The target is the sigma D regulator from Colwelliaceae, possibly a single domain of it, and the starting design is a 71-residue minibinder.

Target: MQIKTEIINHVLELNEQTINNWLLERHKVLIAYCDLAGLTPNEQNEGALPQNFYIKHFCQILMDYISAGHFDIFEKIISAYQYSAYDSTPYLHEIYPKILVSTDLALQFNDKYAETIIEEHLNAFDDNLSLLGKHLEQRFELEDSLLQSASIN

Starting design: QRSSAFNEEGLERLQARVDRFLESYVAVFGDDSLIAPSAEILAEGRREGSVTGAIRELVRLFEDAIAERLA

This is the structural model for those sequences.
């Protein structure tokens, strides 16, 4: 069963512009991630992180994307399911908990790298950035599935 | 005494998103019970300079509210 687009657009302000702005935020995350991964040292920059400014910039964009997903999109979709009395249990049970796992990983990445970085985290940066990238890719697929299931047909 | 401009700007954007959602939520459900706790979490985030702490607590707050509505 599908959430009526009219209810979402009118009452919860989940409209095409809100979704498009959110997807622009996703695009900013992808660009900043690729820039950060392309600056990751090879054999000539061992032990040095990309400049702290680039890491802090990525973390800021990442937090903006995470918060936009939760408070501009997911909470509105969930509320619209409950308003329409549509049975949201399958989608809430399967999709949203997996999105929450990626949220926690993103918050942990920000905790490690947005401010003071201890030596242990410096050594793990490439591995943690790669792990985050894999979870973001899975998150984007889950988010797309959630949007598709909320569409009217 | 503030921590950094990054954290302050991030918290301002977070608050704006939460405020917009809460206005719509009240309009849909007639339930303003999340307003005071959300403001408290955001105020604490500003005092600590922690955008991730605020996000973490807001997500938890809204998950609990969802669970109550589904029960």
């Amino acid at each position: 069963m599908q959430i009526k687009t009219e209810i979402i657009n009118h009452v919860l302000e989940l409209n095409e512009q809100t979704i498009n702005n959110w997807l622009l935020e996703r695009h900013k995350v992808l660009i900043a991630y690729c820039d950060l991964a392309g600056l990751t040292p090879n054999e000539q920059n061992e032990g040095a992180l990309p400049q702290n400014f680039y890491i802090k910039h990525f973390c800021q964009i990442l937090m903006d994307y995470i918060s936009a997903g939760h408070f501009d999109i997911f909470e509105k979709i969930i509320s619209a399911y409950q308003y329409s009395a549509y049975d949201s249990t399958p989608y809430l049970h399967e999709i949203y908990p997996k999105i929450l796992v990626s949220t926690d990983l993103a918050l942990q990445f920000n905790d490690k790298y947005a401010e003071t970085i201890i030596e242990e985290h410096l050594n793990a940066f490439d591995d943690n950035l790669s792990l985050l990238g894999k979870h973001l890719e899975q998150r984007f697929e889950l988010e797309d599935s959630l949007l598709q299931s909320a569409s009217i047909n | 005494q503030r921590s950094s401009a990054f954290n302050e700007e991030g918290l301002e954007r977070l608050q704006a998103r939460v405020d917009r959602f809460l206005e719509s939520y009240v309009a849909v459900f007639g339930d303003d019970s999340l307003i005071a706790p959300s403001a408290e979490i955001l105020a604490e985030g500003r005092r600590e300079g922690s955008v991730t702490g605020a996000i973490r607590e807001l997500v938890r707050l809204f998950e609990d509210a969802i669970a109550e509505r589904l029960a």

The binder lies against a largely helical surface using helices 1 and 3. Its L14, V18, L58 and F62 surround target F71, while its R13, R17, R20 and R56 pair with target carboxylates. Binder T52, I55 and R56 cover target L107. All structures and binding outcomes here are predicted, not measured. Each design is compared with the reference, the best design up to that point.

## Design 1

The R13->Q variant is predicted to bind about as well as the reference. In helix 1, glutamine gives up the salt bridge to target D64 and only grazes that residue. Binder R17 now pairs with D64, which may compensate. The mutation is not kept.

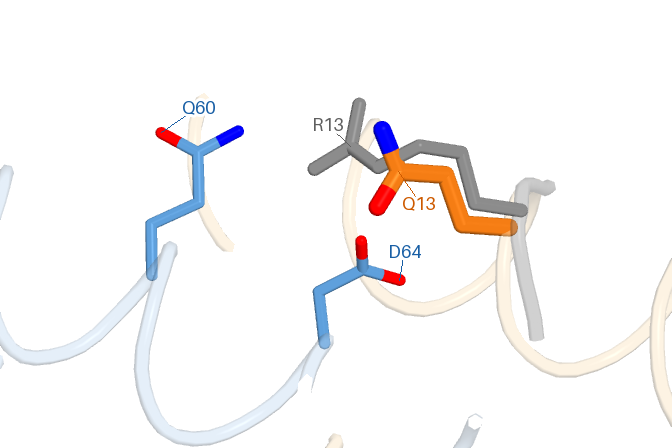
R13->Q beside target Q60 and D64, with the old side chain gray, the new one orange and target residues blue. In every panel, a dashed line is a polar contact in that particular model; a bond that most other predictions lack is treated as absent in the text.

## Design 2

T52->R/R69->H, both in helix 3, is expected to weaken the complex. R52 exchanges a hydrogen bond to target D111 for a salt bridge but loses contact with target L107. H69 still touches target Q82, without the former hydrogen bond. Either loss could be responsible, and both mutations are dropped.

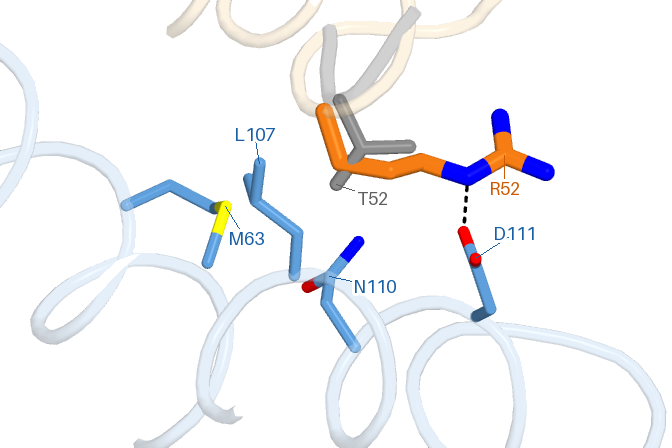
T52->R with target L107, N110 and D111.

## Design 3

For predicted binding, N7->V/V59->I is beneficial. In helix 3, I59 keeps the contact with target H70 and also reaches F71. Position 7, in helix 1, only brushes target E115 before and after. Fuller nonpolar packing at 59 is a plausible cause, though it is not isolated. This design becomes the reference.

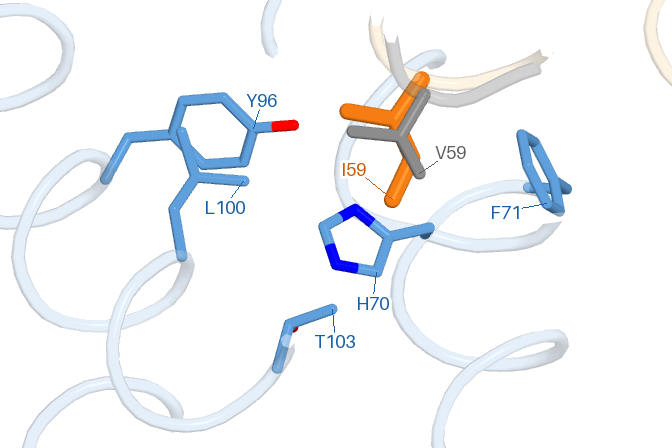
V59->I with target H70, F71 and L100.

## Design 4

F29->P/T52->R brings a large predicted loss in binding. P29 abandons the phenylalanine's contacts with target S79 and Y83, and proline may distort helix 1, where V18 and V28 also lose contacts. R52 touches only target N110, giving up L107 and D111. The two effects cannot be separated, and neither mutation is kept.

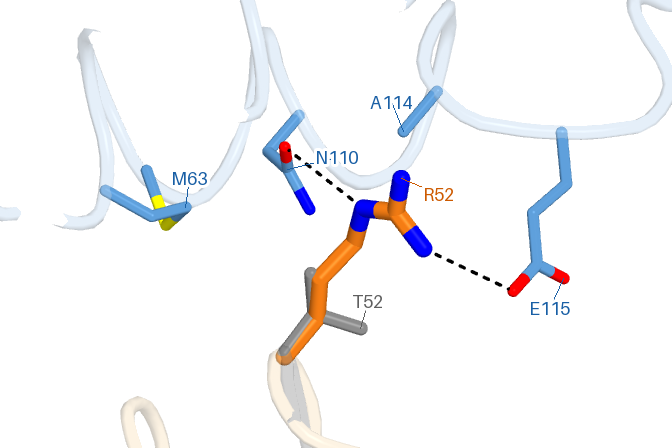
T52->R near target M63 and N110, with the old binder laid onto the new pose.

## Design 5

The binder bearing T52->A outperforms the reference in the prediction. Alanine stays against target L107 and N110 but loses the hydrogen bond to D111, and binder I55 gains contact with target M63. A small, helix-favoring side chain apparently suits this spot better than threonine does, even at the cost of that bond. A52 is carried forward.

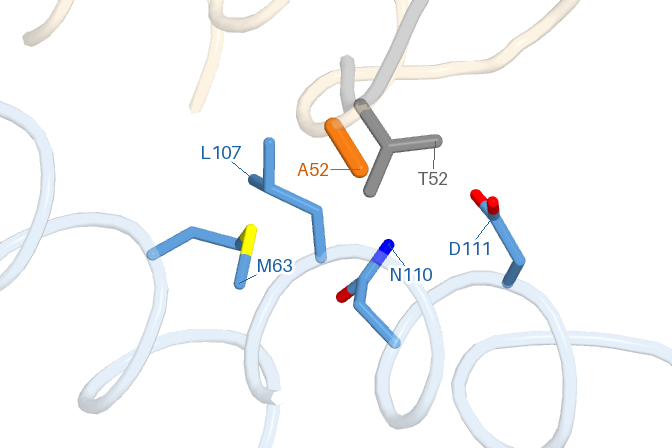
T52->A with target M63, L107, N110 and D111.

## Design 6

Modelling places R56->E level with the reference. Charge reversal in helix 3 removes the salt bridge to target D111, but the side chain still rests against L107, and binder E63 gains contact with target L100. The salt bridge seems dispensable here. The reference stands.

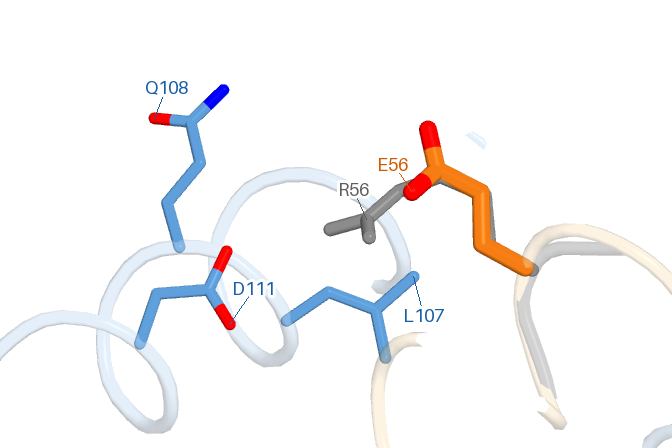
R56->E with target L107, Q108 and D111.

## Design 7

All told, the L14->M/R17->Y variant is predicted to bind far more weakly. Neither new side chain in helix 1 holds a steady contact: position 14 loses target F71, and position 17 loses S67, A68 and the salt bridge to D72. The pose shifts, and binder F21, F29 and A52 also shed contacts. One or both replacements may fit poorly, and both are discarded.

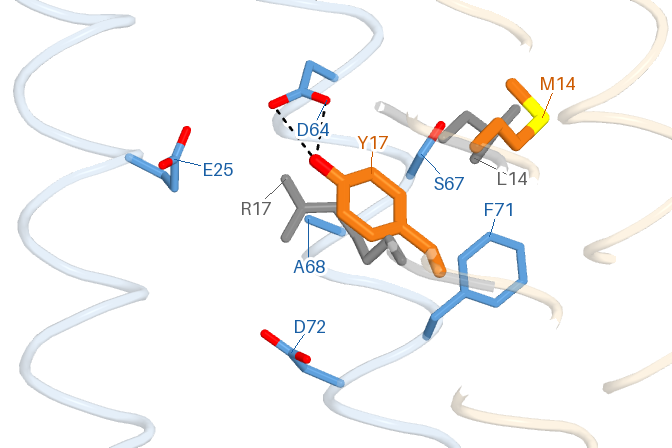
L14->M/R17->Y with target S67, A68, F71 and D72.

## Design 8

R56->K is expected to leave binding essentially unchanged. Lysine keeps the positive charge but makes no salt bridge to target D111. Like arginine and glutamate, it touches target L107, suggesting that the aliphatic stem matters more than the charged tip. R56 remains.

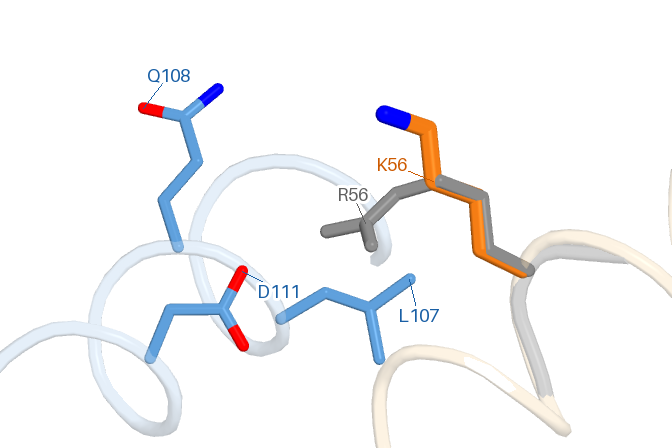
R56->K with target L107, Q108 and D111.

## Design 9

For computed binding, F29->L is neutral. Leucine in helix 1 retains target Y83 and lets go of S79. A nonpolar side chain seems sufficient here, with no need for a ring. The reference keeps F29.

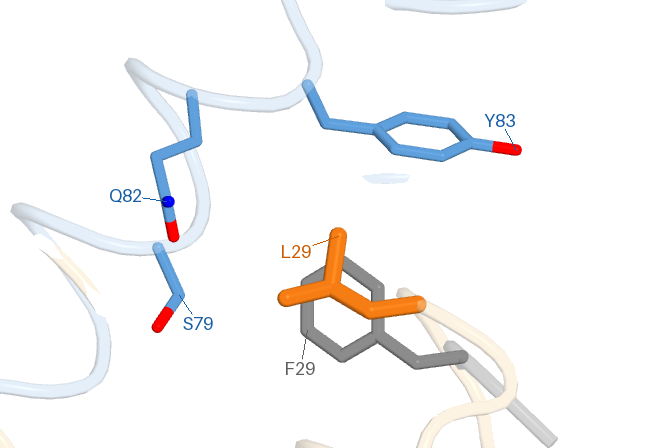
F29->L with target S79, Q82 and Y83.

## Design 10

I55->F/L70->H, both in helix 3, causes a large drop in predicted binding. F55 leaves target M63, keeps L107 and reaches I66, S67, H70 and F71, while binder I59 loses F71. H70 of the binder only skims target Q82, against which leucine had rested. The ring at 55 may crowd the center of the interface despite its added contacts, but position 70 could also contribute. Neither is retained.

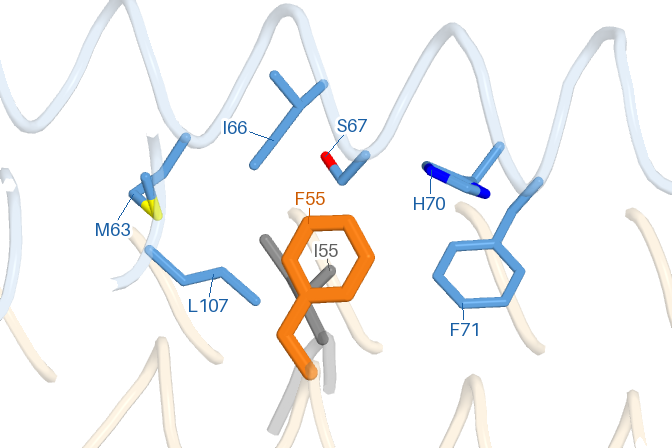
I55->F with target M63, H70, F71 and L107.

## Design 11

The binder bearing S4->D is predicted to perform like the reference. This loop position makes no lasting target contact as either residue, which probably explains why the added charge matters little. S4 stays.

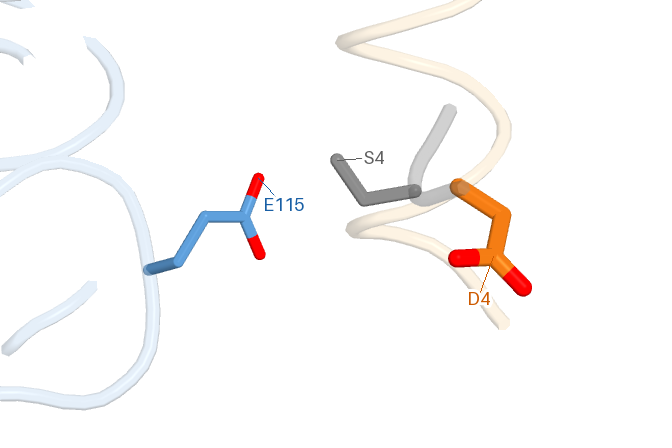
S4->D with target E115.

## Design 12

The prediction places L14->V/I66->R above the reference. The smaller V14 still touches target F71. In helix 3, R66 preserves contact with target I78 and Q82 and adds a salt bridge to E75. Binder S24 gains target L12, while binder L70 loses Q82. Both the new charge pair and an easier fit at 14 could contribute. The pair is carried forward.

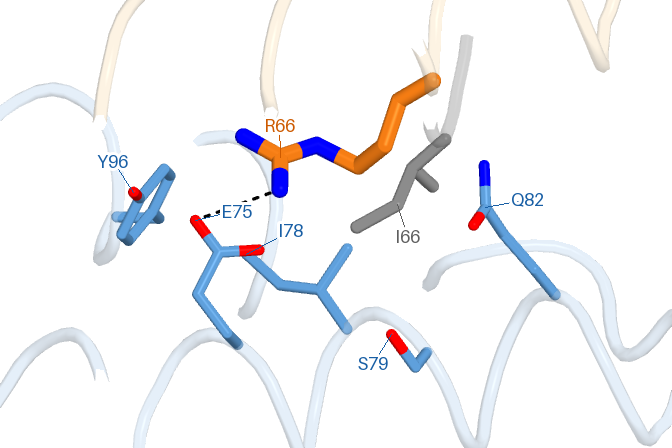
I66->R with target E75, I78 and Q82.

## Design 13

The F21->N/A52->H variant binds more weakly in the model. In helix 1, N21 trades the ring's contacts with target E75 and K76 for a hydrogen bond to the F71 backbone. H52 adds hydrogen bonds to target N110 and D111. Meanwhile, binder V14 and I55 lose F71, and R56 switches from target D111 to D104. The new polar bonds may not repay the lost packing. Both mutations are dropped.

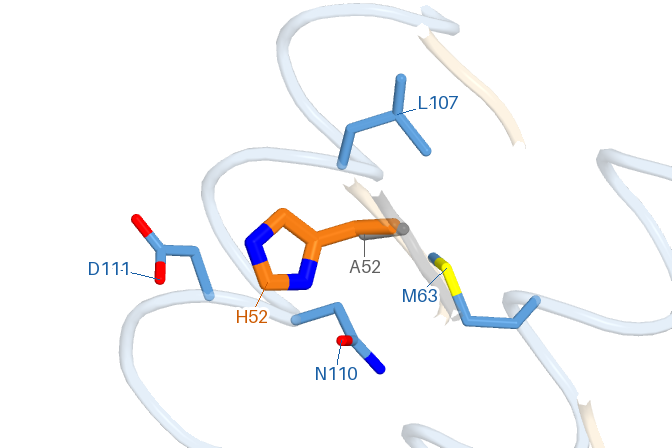
A52->H with target L107, N110 and D111.

## Design 14

R69->Q is expected to leave the complex about as stable as before. Glutamine forms a hydrogen bond to target Q82, which arginine scarcely reaches in the reference. Such a peripheral bond may add little because water competes for it. The reference is unchanged.

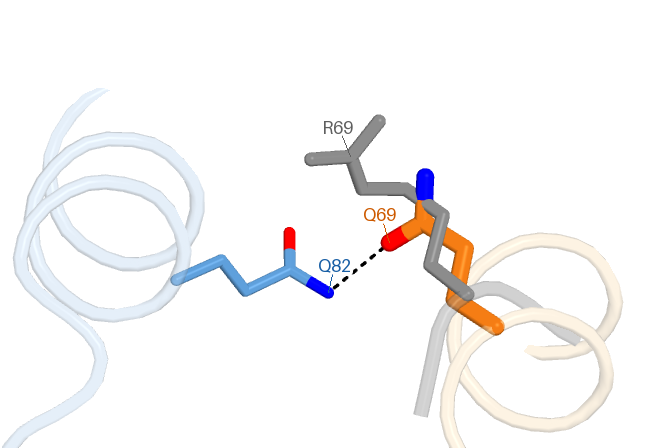
R69->Q with target Q82.

## Design 15

For predicted binding, E9->D/F21->Y is neutral. In helix 1, D9 loses a marginal contact with target Q60. Y21 keeps the ring against target E75 and K76 and adds a hydrogen bond to S79. Preserved aromatic packing may explain the tolerance. Neither mutation is adopted.

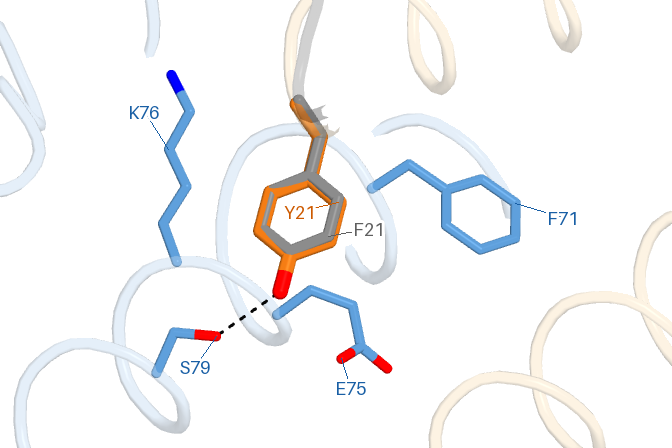
F21->Y with target E75, K76 and S79.

## Design 16

I59->M/R66->D makes no clear difference to modelled binding. M59 keeps target H70 and F71 and extends to T103. D66 replaces the salt bridge with a like charge near target E75, yet retains I78 and Q82 and forms a backbone hydrogen bond to Q82. Either the salt bridge matters little or the new contacts offset its loss. The reference stands.

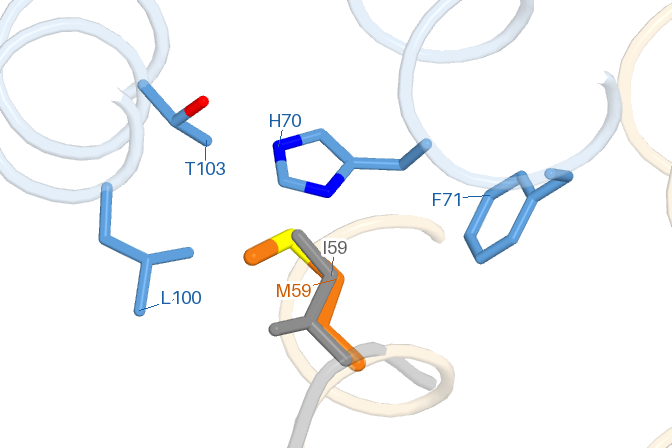
I59->M with target H70, F71 and T103.

## Design 17

The binder bearing R17->Q/V28->I is predicted to match the reference. Q17 loses the salt bridge to target D72 but still touches S67, A68 and D72 and keeps the hydrogen bond to S67. In helix 1, I28 retains target Y83 and exchanges V11 for I7 and S79, while binder S24 loses target L12. Fit may matter more than charge at 17. Neither mutation is kept.

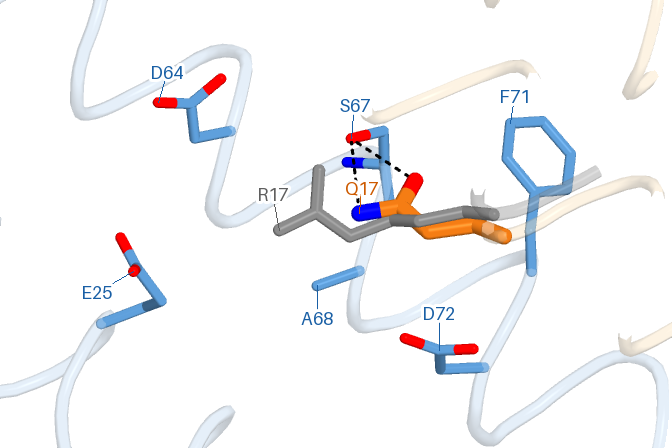
R17->Q with target S67, A68 and D72.

## What the predictions favor

The best design overall is design 12, which carries N7->V/L14->V/T52->A/V59->I/I66->R. It has a confidently modelled interface and is predicted to bind far better than the start.

Final design: QRSSAFVEEGLERVQARVDRFLESYVAVFGDDSLIAPSAEILAEGRREGSVAGAIRELIRLFEDARAERLA

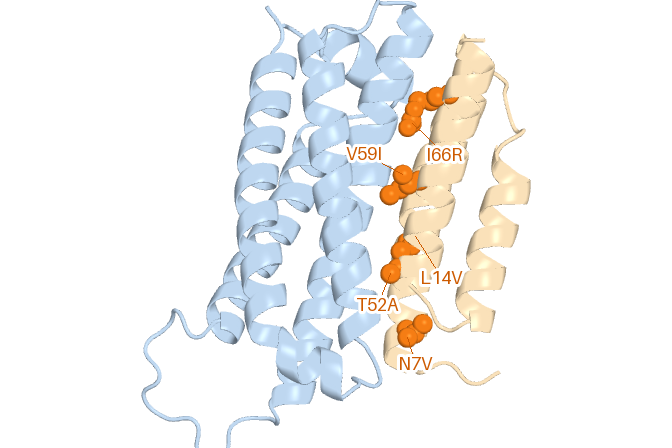
The final complex, with the target pale blue, the binder pale orange and side chains that differ from the start as orange spheres.

The predictions favor a nonpolar cluster around target F71, supplied by binder V14, V18, I55, L58, I59 and F62. Isoleucine or methionine suits 59. On the target L107 side, they favor alanine at 52 and a side chain at 56 whose stem can rest on that leucine. Helix 1 is well served by an aromatic ring at 21 against target E75 and K76, and by nonpolar residues at 28 and 29 against Y83. Position 17 accepts arginine or glutamine against target S67 and A68, while 66 covers target I78 and Q82.

Individual salt bridges from 13, 17, 56 and 66 appear replaceable, and extra hydrogen bonds bring no evident gain. The changes to avoid are bulky residues at 52, phenylalanine at 55, proline at 29, asparagine at 21 and the pairing of M14 with Y17. Each was tried only in a double mutant, so individual blame is uncertain, as it is for histidine at 69 or 70.